# Fitting a minibinder to the helices of Skp

The helical surface of Skp, an outer membrane chaperone from Cupriavidus, poses a mixed chemical problem. Oily side chains sit beside acids, bases and amides, so a binder must cover the former without stranding the latter away from water or a partner.

The target sequence: MKTSTPLLKSLTAAGLAAVALCATAPAQAQPARIAAVNSERLLRDSQPAKRAQNKLAQEFDKRDRELQGMARKNRALAAQLDTDAGALSDAEWQRRQHEVAEMDRELQRKQQAFREDLQRRHNEELARLAKRANRVIRQLAEQRGYDLVIQEAVYVNPRIDITEDVMKALNASSE

The starting 75-residue minibinder: SEDEELERLRRRLEIARAEFEPAINDPDGLREVEREVQSLAYFAYLQGSIDGFRLFKAFRKLLDKIEQRRDELRQ

This is the structural model for those sequences.
């Protein structure tokens, strides 16, 4: 039990060799340049985004009003038919009920076509805007030497947030 | 769900309409309401449905009123 002392001496002597290695790192690598952008703000608040939203609203406004008018007319005719049911012959009631059913079927077809067209045009406008935004971001990254631009993060230091610069460039673009 | 989001947006439209009137002579208040309504209009636009489109148009109509009033106050 007297042989444990040498092990402690060995551990103490090993600690002296670490100092000479700290001064030999002459690396000249530059840190990566990272920027962040809030893409949702670009797609919501940019002038091209607002123009796309207004264009789509104007494109579909008349069809929407027509559909609402048809819906009101169909409801009114159905209500009148219920009111008049006791005063109508069976043949006249059946004729008017068939007319209401045909109008409802036509309204449903037009609503479906409107929904499909609206969704397609909405997706097209968002995709076009996203492509335009990505081009602006790429151009700014090349001009400023950014190595990476991120769109989603738990935290973004305001120092690396370029959303306002991208917004200004996006608003100034002619596309 | 889409139906729950649409109902939330309908309630927010009513709230935003009610917020406009007290702010009608308050440029800072109008700017705050405008910013909120712009965000709500965008969420309605994103729905991509008939009801979403109709809400989007309703929010846009409110935005037009706010912008018109802000222009009047600048003169």
């Amino acid at each position: 039990m007297k042989t444990s002392t040498p092990l402690l001496k060995s551990l103490t002597a090993a600690g002296l060799a670490a100092v000479a290695l700290c001064a030999t790192a002459p690396a000249q690598a530059q840190p990566a340049r990272i920027a962040a952008v809030n893409s949702e703000r670009l797609l919501r608040d940019s002038q091209p985004a607002k123009r796309a939203q207004n264009k789509l609203a104007q494109e579909f406004d008349k069809r929407d009003r027509e559909l609402q008018g048809m819906a009101r007319k169909n409801r009114a005719l159905a209500a009148q038919l219920d009111t008049d049911a006791g005063a109508l012959s069976d043949a006249e009631w059946q004729r008017r009920q068939h007319e209401v059913a045909e109008m409802d079927r036509e309204l449903q077809r037009k609503q479906q076509a409107f929904r499909e067209d609206l969704q397609r045009r909405h997706n097209e406008e968002l995709a076009r805007l996203a492509k335009r935004a990505n081009r602006v971001i790429r151009q700014l990254a090349e001009q400023r030497g950014y190595d990476l631009v991120i769109q989603e993060a738990v935290y973004v230091n305001p120092r690396i947030d370029i959303t306002e610069d991208v917004m200004k460039a996006l608003n100034a673009s002619s596309e | 769900s889409e139906d729950e989001e649409l109902e939330r947006l309908r309630r927010r439209l009513e709230i935003a309409r009610a917020e406009f009137e007290p702010a009608i002579n308050d440029p800072d208040g109008l700017r705050e309401v405008e910013r909120e309504v712009q965000s709500l209009a965008y969420f309605a636009y994103l729905q991509g449905s008939i009801d979403g489109f109709r809400l989007f148009k309703a929010f846009r109509k409110l935005l037009d009123k706010i912008e018109q009033r802000r222009d009047e106050l600048r003169q």

Each trial mutates the baseline, the best design so far. All structures here are computed, so every effect on binding is a prediction, not a measurement. Mutated residues always belong to the binder, and their contact partners to Skp.

## Trial 1

Problem: Phe53, on binder helix 3, rests against Skp's Ala57, Phe60, Asp64, Phe114 and Leu118. What comes of mutating phenylalanine 53 to serine?

Solution: Predicted binding is greatly reduced, and no reliable complex emerges. Serine is probably too small and polar for this largely hydrophobic patch.

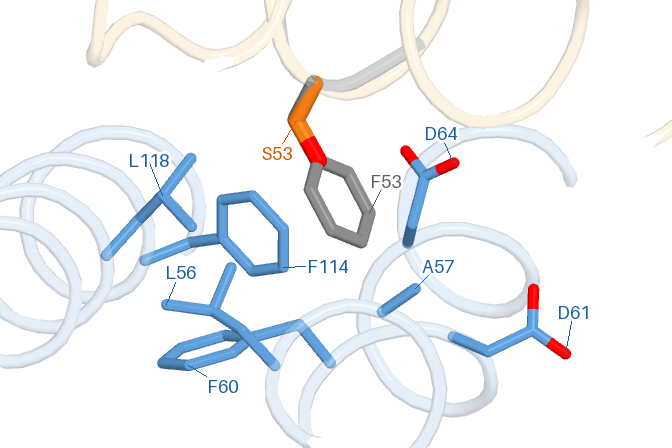
Phenylalanine 53 (gray) to serine (orange), overlaid on the baseline pose, with Skp's Phe60, Phe114 and Leu118 in blue. In every panel, a dashed line is a polar contact in that particular model; the description keeps to bonds found in a majority of the models.

## Trial 2

Problem: Tyr42 on helix 2 touches Skp's Arg44, and Phe56 on helix 3 touches Gln53. What about tyrosine 42 to serine with phenylalanine 56 to leucine?

Solution: The pair is expected to help and becomes the baseline. Ser42 hydrogen-bonds to Gln53 and the Arg44 backbone, Leu56 keeps the Gln53 contact, and binder Phe43 and Leu46 now reach Arg44. Smaller side chains may allow a closer fit, though neither mutation is isolated.

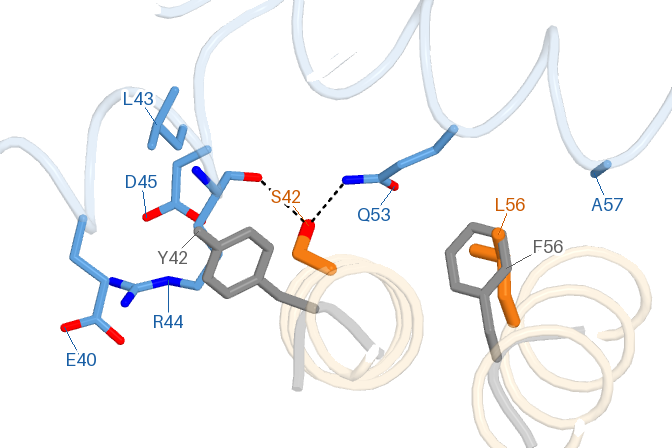
Tyrosine 42 to serine and phenylalanine 56 to leucine, near Skp's Arg44 and Gln53.

## Trial 3

Problem: On helix 2, Glu34 has no steady partner, Gln38 meets Skp's Lys50, and Ser42 bonds to Arg44 and Gln53. How do glutamate 34 to leucine, glutamine 38 to tryptophan and serine 42 to tyrosine fare?

Solution: The variant is inferior by the score. Leu34 finds no partner, Trp38 keeps Lys50, and Tyr42 lies against Leu43 and Arg44. Losing serine's hydrogen bonds may contribute.

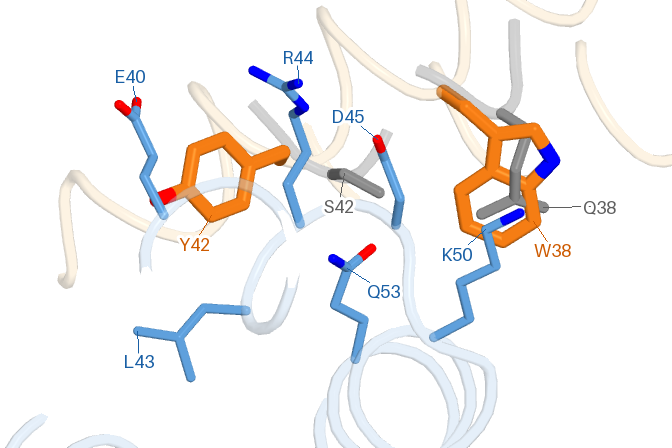
Serine 42 to tyrosine and glutamine 38 to tryptophan, near Skp's Arg44 and Lys50.

## Trial 4

Problem: On helix 2, Phe43 touches Skp's Arg44, while Tyr45 contacts Gln53, Leu56, His122 and Leu126, with a backbone hydrogen bond to His122. What follows from phenylalanine 43 to glutamine and tyrosine 45 to threonine?

Solution: They are expected to hurt considerably. Gln43 has no steady contact and Thr45 only grazes Skp, suggesting that lost aromatic packing is the cost.

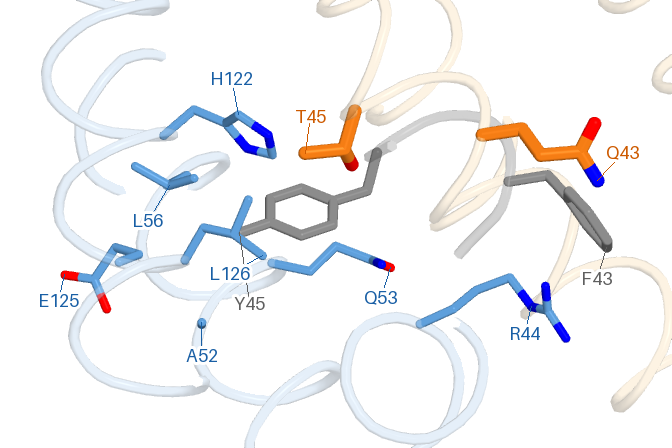
Tyrosine 45 to threonine and phenylalanine 43 to glutamine, near Skp's Arg44 and His122.

## Trial 5

Problem: Gly48, in a loop, just brushes Skp's His122. What does glycine 48 to valine do?

Solution: Predicted binding is essentially unchanged, so glycine stays. Val48 reaches Gln119 and His122, but binder Leu56 loses Gln53, perhaps offsetting the gain.

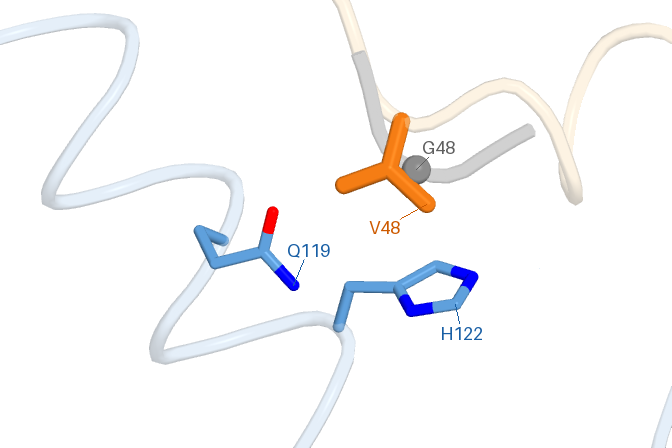
Glycine 48 to valine, beside Skp's Gln119 and His122.

## Trial 6

Problem: Arg60 on helix 3 touches and hydrogen-bonds to Skp's Asn54. How does arginine 60 to leucine compare?

Solution: It is expected to enhance affinity and joins the baseline. Leu60 still touches Asn54, without the hydrogen bond. An exposed hydrogen bond is often worth little, and leucine may pack while sacrificing less flexibility.

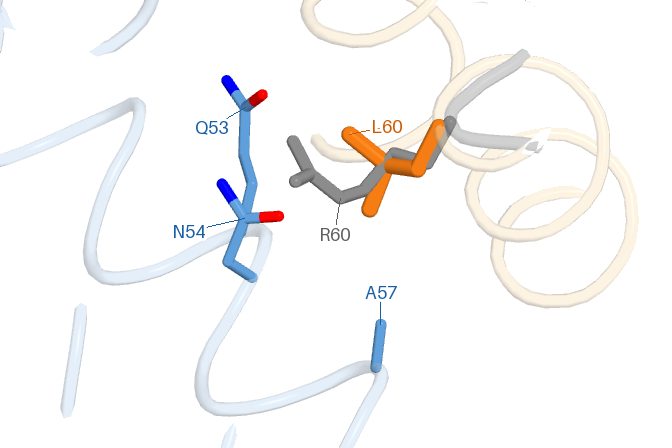
Arginine 60 to leucine, beside Skp's Asn54.

## Trial 7

Problem: Gln38 now touches Skp's Lys50 and hydrogen-bonds to Gln53. What does glutamine 38 to tryptophan do alone?

Solution: Predicted binding is reduced. The ring retains Lys50 but loses the Gln53 bond, apparently without compensation in this baseline.

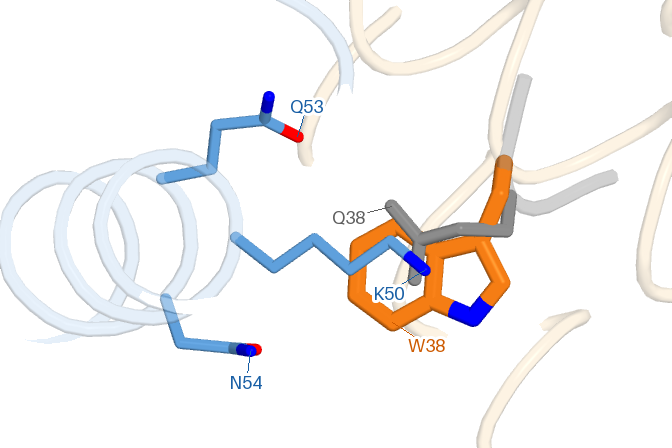
Glutamine 38 to tryptophan, near Skp's Lys50 and Gln53.

## Trial 8

Problem: Ser42 bonds to Skp's Gln53 and the Arg44 backbone. What about serine 42 to tyrosine by itself?

Solution: This is expected to hurt. Tyr42 contacts Glu40, Leu43 and Arg44, but serine's bonds vanish, and binder Gln38 and Phe43 lose their partners. The ring may push its neighbors out of position here.

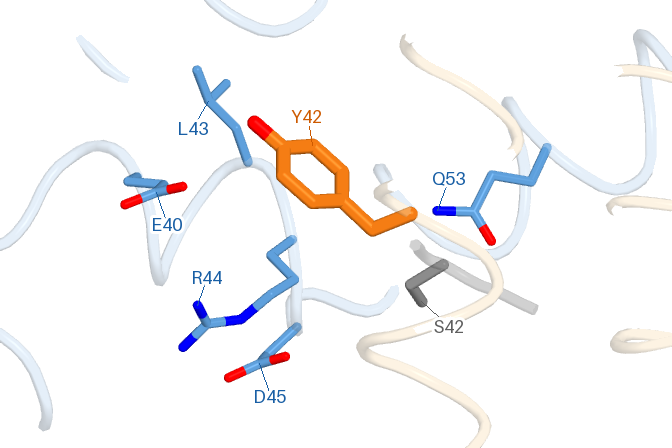
Serine 42 to tyrosine, near Skp's Glu40, Leu43 and Arg44.

## Trial 9

Problem: Leu46 on helix 2 leans on Skp's Arg44, and binder Leu56 on Gln53. What happens with leucine 46 to phenylalanine and leucine 56 to serine?

Solution: The pair is expected to reduce affinity. Phe46 adds Glu40 and Leu43, while Ser56 scarcely reaches Gln53. Binder Gln38 and Ser42 lose their bonds to Gln53, which may outweigh its new contacts with binder Ala41 and Leu60.

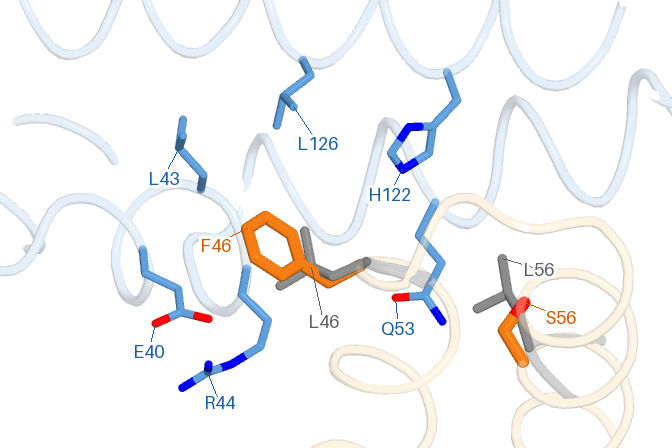
Leucine 46 to phenylalanine and leucine 56 to serine, near Skp's Arg44 and Gln53.

## Trial 10

Problem: Ser42 bonds to Skp's Arg44 and Gln53, and Lys57 on helix 3 forms salt bridges with Asp61 and Asp64. How do serine 42 to tryptophan and lysine 57 to glutamate fare?

Solution: Predicted binding is sharply reduced, and the binder's placement becomes uncertain. Glutamate probably repels the aspartates, and tryptophan may add crowding.

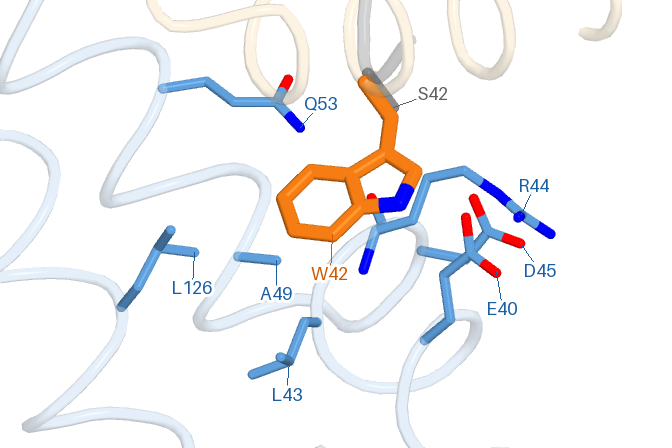
Serine 42 to tryptophan, overlaid on the baseline pose near Skp's Arg44 and Gln53.

## Trial 11

Problem: Glu36 on helix 2 has no steady partner, while Gln38 meets Skp's Lys50 and Gln53. What comes of glutamate 36 to aspartate with glutamine 38 to tryptophan?

Solution: The result is inferior by the score. Asp36 stays unengaged and Trp38 again forfeits the Gln53 bond, the likelier cause given trial 7.

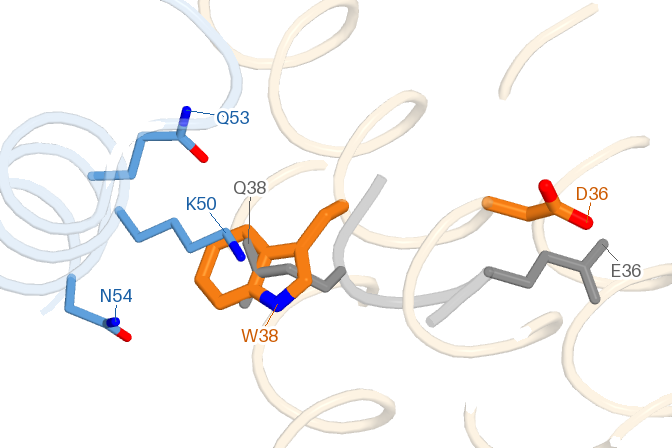
Glutamine 38 to tryptophan and glutamate 36 to aspartate, with Skp's Lys50 and Gln53.

## Trial 12

Problem: Leu46 touches Skp's Arg44, Leu60 touches Asn54, and Arg54 on helix 3 meets Gln68 and forms a salt bridge with Asp64. What about leucine 46 to aspartate, arginine 54 to glutamate and leucine 60 to glutamate?

Solution: Together they are expected to hurt badly, leaving no dependable model of the complex. Added negative charge near Skp's aspartates is a plausible cause.

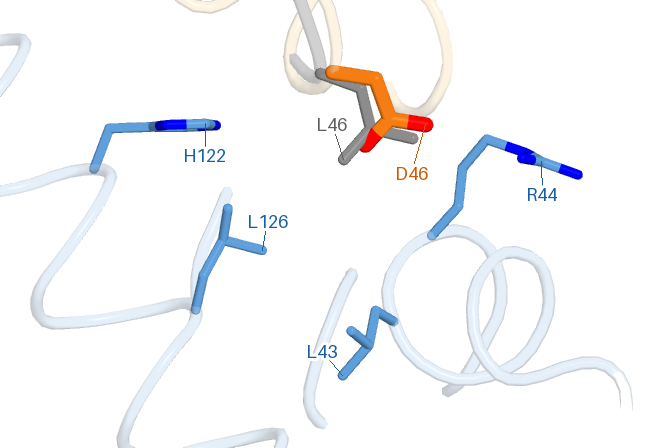
Leucine 46 to aspartate, near Skp's Arg44 and His122.

## Trial 13

Problem: Gln38 meets Skp's Lys50 and Gln53, Ser42 bonds to Arg44 and Gln53, and Leu46 touches Arg44. What follows from glutamine 38 to tryptophan, serine 42 to tyrosine and leucine 46 to asparagine?

Solution: Predicted binding is improved, and all three enter the baseline. Trp38 lies against Lys50, Tyr42 against Arg44, and Asn46 hydrogen-bonds to His122. Each aromatic mutation is unfavorable alone, so asparagine may supply a polar anchor that lets the rings pay off. It is never tested separately, however.

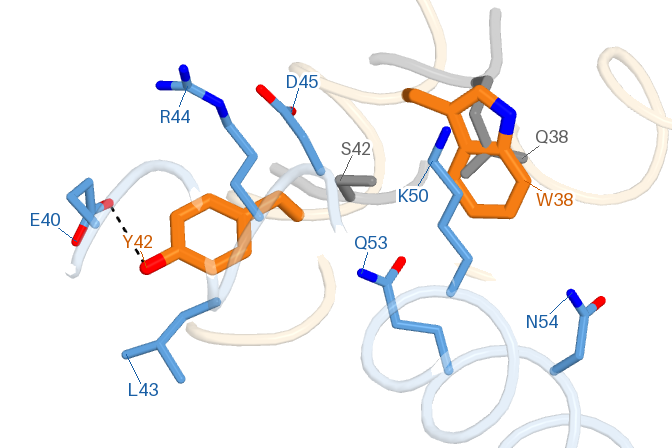
Serine 42 to tyrosine and glutamine 38 to tryptophan, beside Skp's Arg44 and Lys50.

## Trial 14

Problem: Ala41 on helix 2 grazes Skp's Gln53, Lys57 pairs with Asp61 and Asp64, and Leu60 touches Asn54. How do alanine 41 to histidine, lysine 57 to asparagine and leucine 60 to lysine compare?

Solution: The variant is far inferior by the score and cannot be placed reliably. Losing the salt bridges may matter, though the other mutations could share the blame.

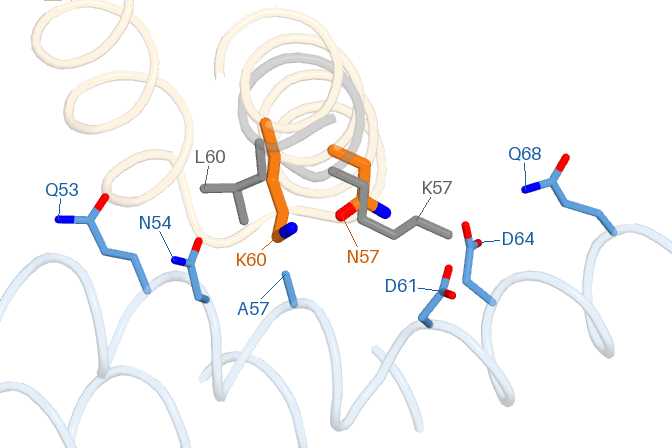
Lysine 57 to asparagine and leucine 60 to lysine, near Skp's Asn54, Asp61 and Asp64.

## Trial 15

Problem: Arg54 pairs with Skp's Asp64, and Lys57 with Asp61 and Asp64. What happens with arginine 54 to lysine and lysine 57 to glutamine?

Solution: They are expected to reduce affinity greatly, and no convincing arrangement appears. Glutamine removes a positive charge, while lysine may not reproduce arginine's reach and forked hydrogen bonding.

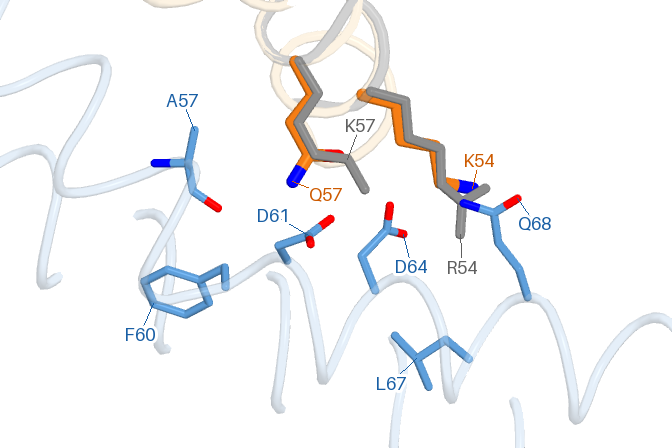
Lysine 57 to glutamine and arginine 54 to lysine, overlaid on the baseline pose near Skp's Asp61 and Asp64.

## Trial 16

Problem: Tyr45 sits against Skp's Gln53, Leu56 and His122, while Lys57 bridges the aspartates. What about tyrosine 45 to serine with lysine 57 to histidine?

Solution: Predicted binding is severely reduced, with no trustworthy placement. Serine lacks the ring and histidine is mostly neutral, so packing and charge pairing probably both suffer.

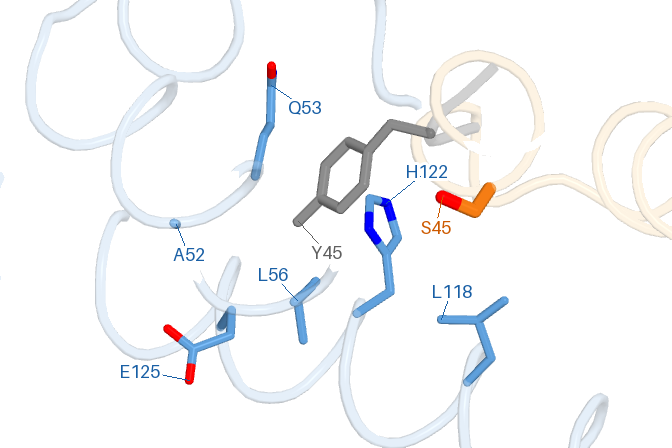
Tyrosine 45 to serine, near Skp's Gln53, Leu56 and His122.

## Trial 17

Problem: Tyr42 rests on Skp's Arg44, and binder Leu56 now only skims Gln53. What comes of tyrosine 42 to asparagine and leucine 56 to serine?

Solution: The pair is expected to hurt substantially. Asn42 hydrogen-bonds to Gln53 and the Arg44 backbone, Ser56 has no steady partner, and binder Lys57 loses its packing against Asp61. These contacts do not explain so large a drop.

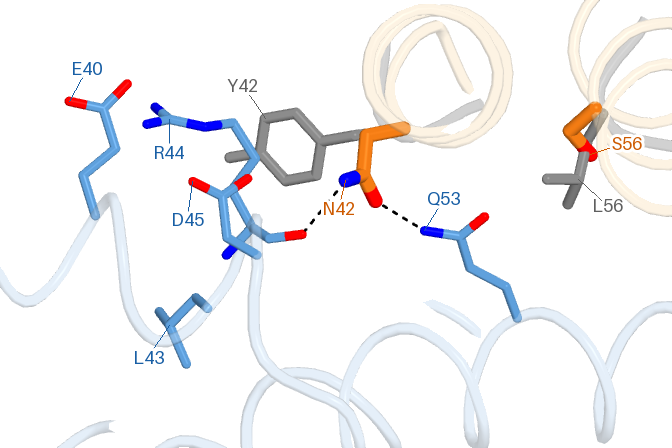
Tyrosine 42 to asparagine and leucine 56 to serine, near Skp's Arg44 and Gln53.

## What Skp wants from a binder

The best design comes from trial 13. It carries Trp38, Asn46, Leu56 and Leu60, with position 42 back at its original tyrosine. Its interface is confidently modelled, and its predicted binding is greatly improved over the start.

Its sequence: SEDEELERLRRRLEIARAEFEPAINDPDGLREVEREVWSLAYFAYNQGSIDGFRLLKAFLKLLDKIEQRRDELRQ

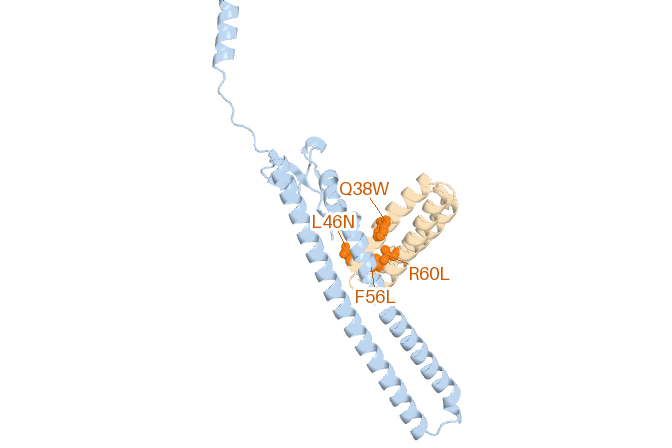
The final complex, with Skp pale blue, the binder pale orange and side chains that differ from the start as orange spheres.

The predictions favor a hydrophobic center, with binder Phe53 against Skp's Phe60, Phe114 and Leu118, and binder Tyr45 against Skp's Leu56 and His122. Binder Ile50 packs alongside but is untested. Next to this center, they favor positive charge, with Arg54 and Lys57 facing Skp's aspartates. Of these positions, only Phe53 is tested alone.

Toward the edge, they favor leucine at binder position 60 and a matched set on helix 2: Trp38 and Tyr42 against Skp's Lys50 and Arg44, together with Asn46 bonding to His122.

They disfavor shrinking the central aromatics, removing or reversing the positive charges, and introducing either edge ring while Leu46 remains. Both variants with serine at binder position 56 also fall behind. Extra contacts alone do not guarantee better predicted binding, so neighboring positions are best judged together.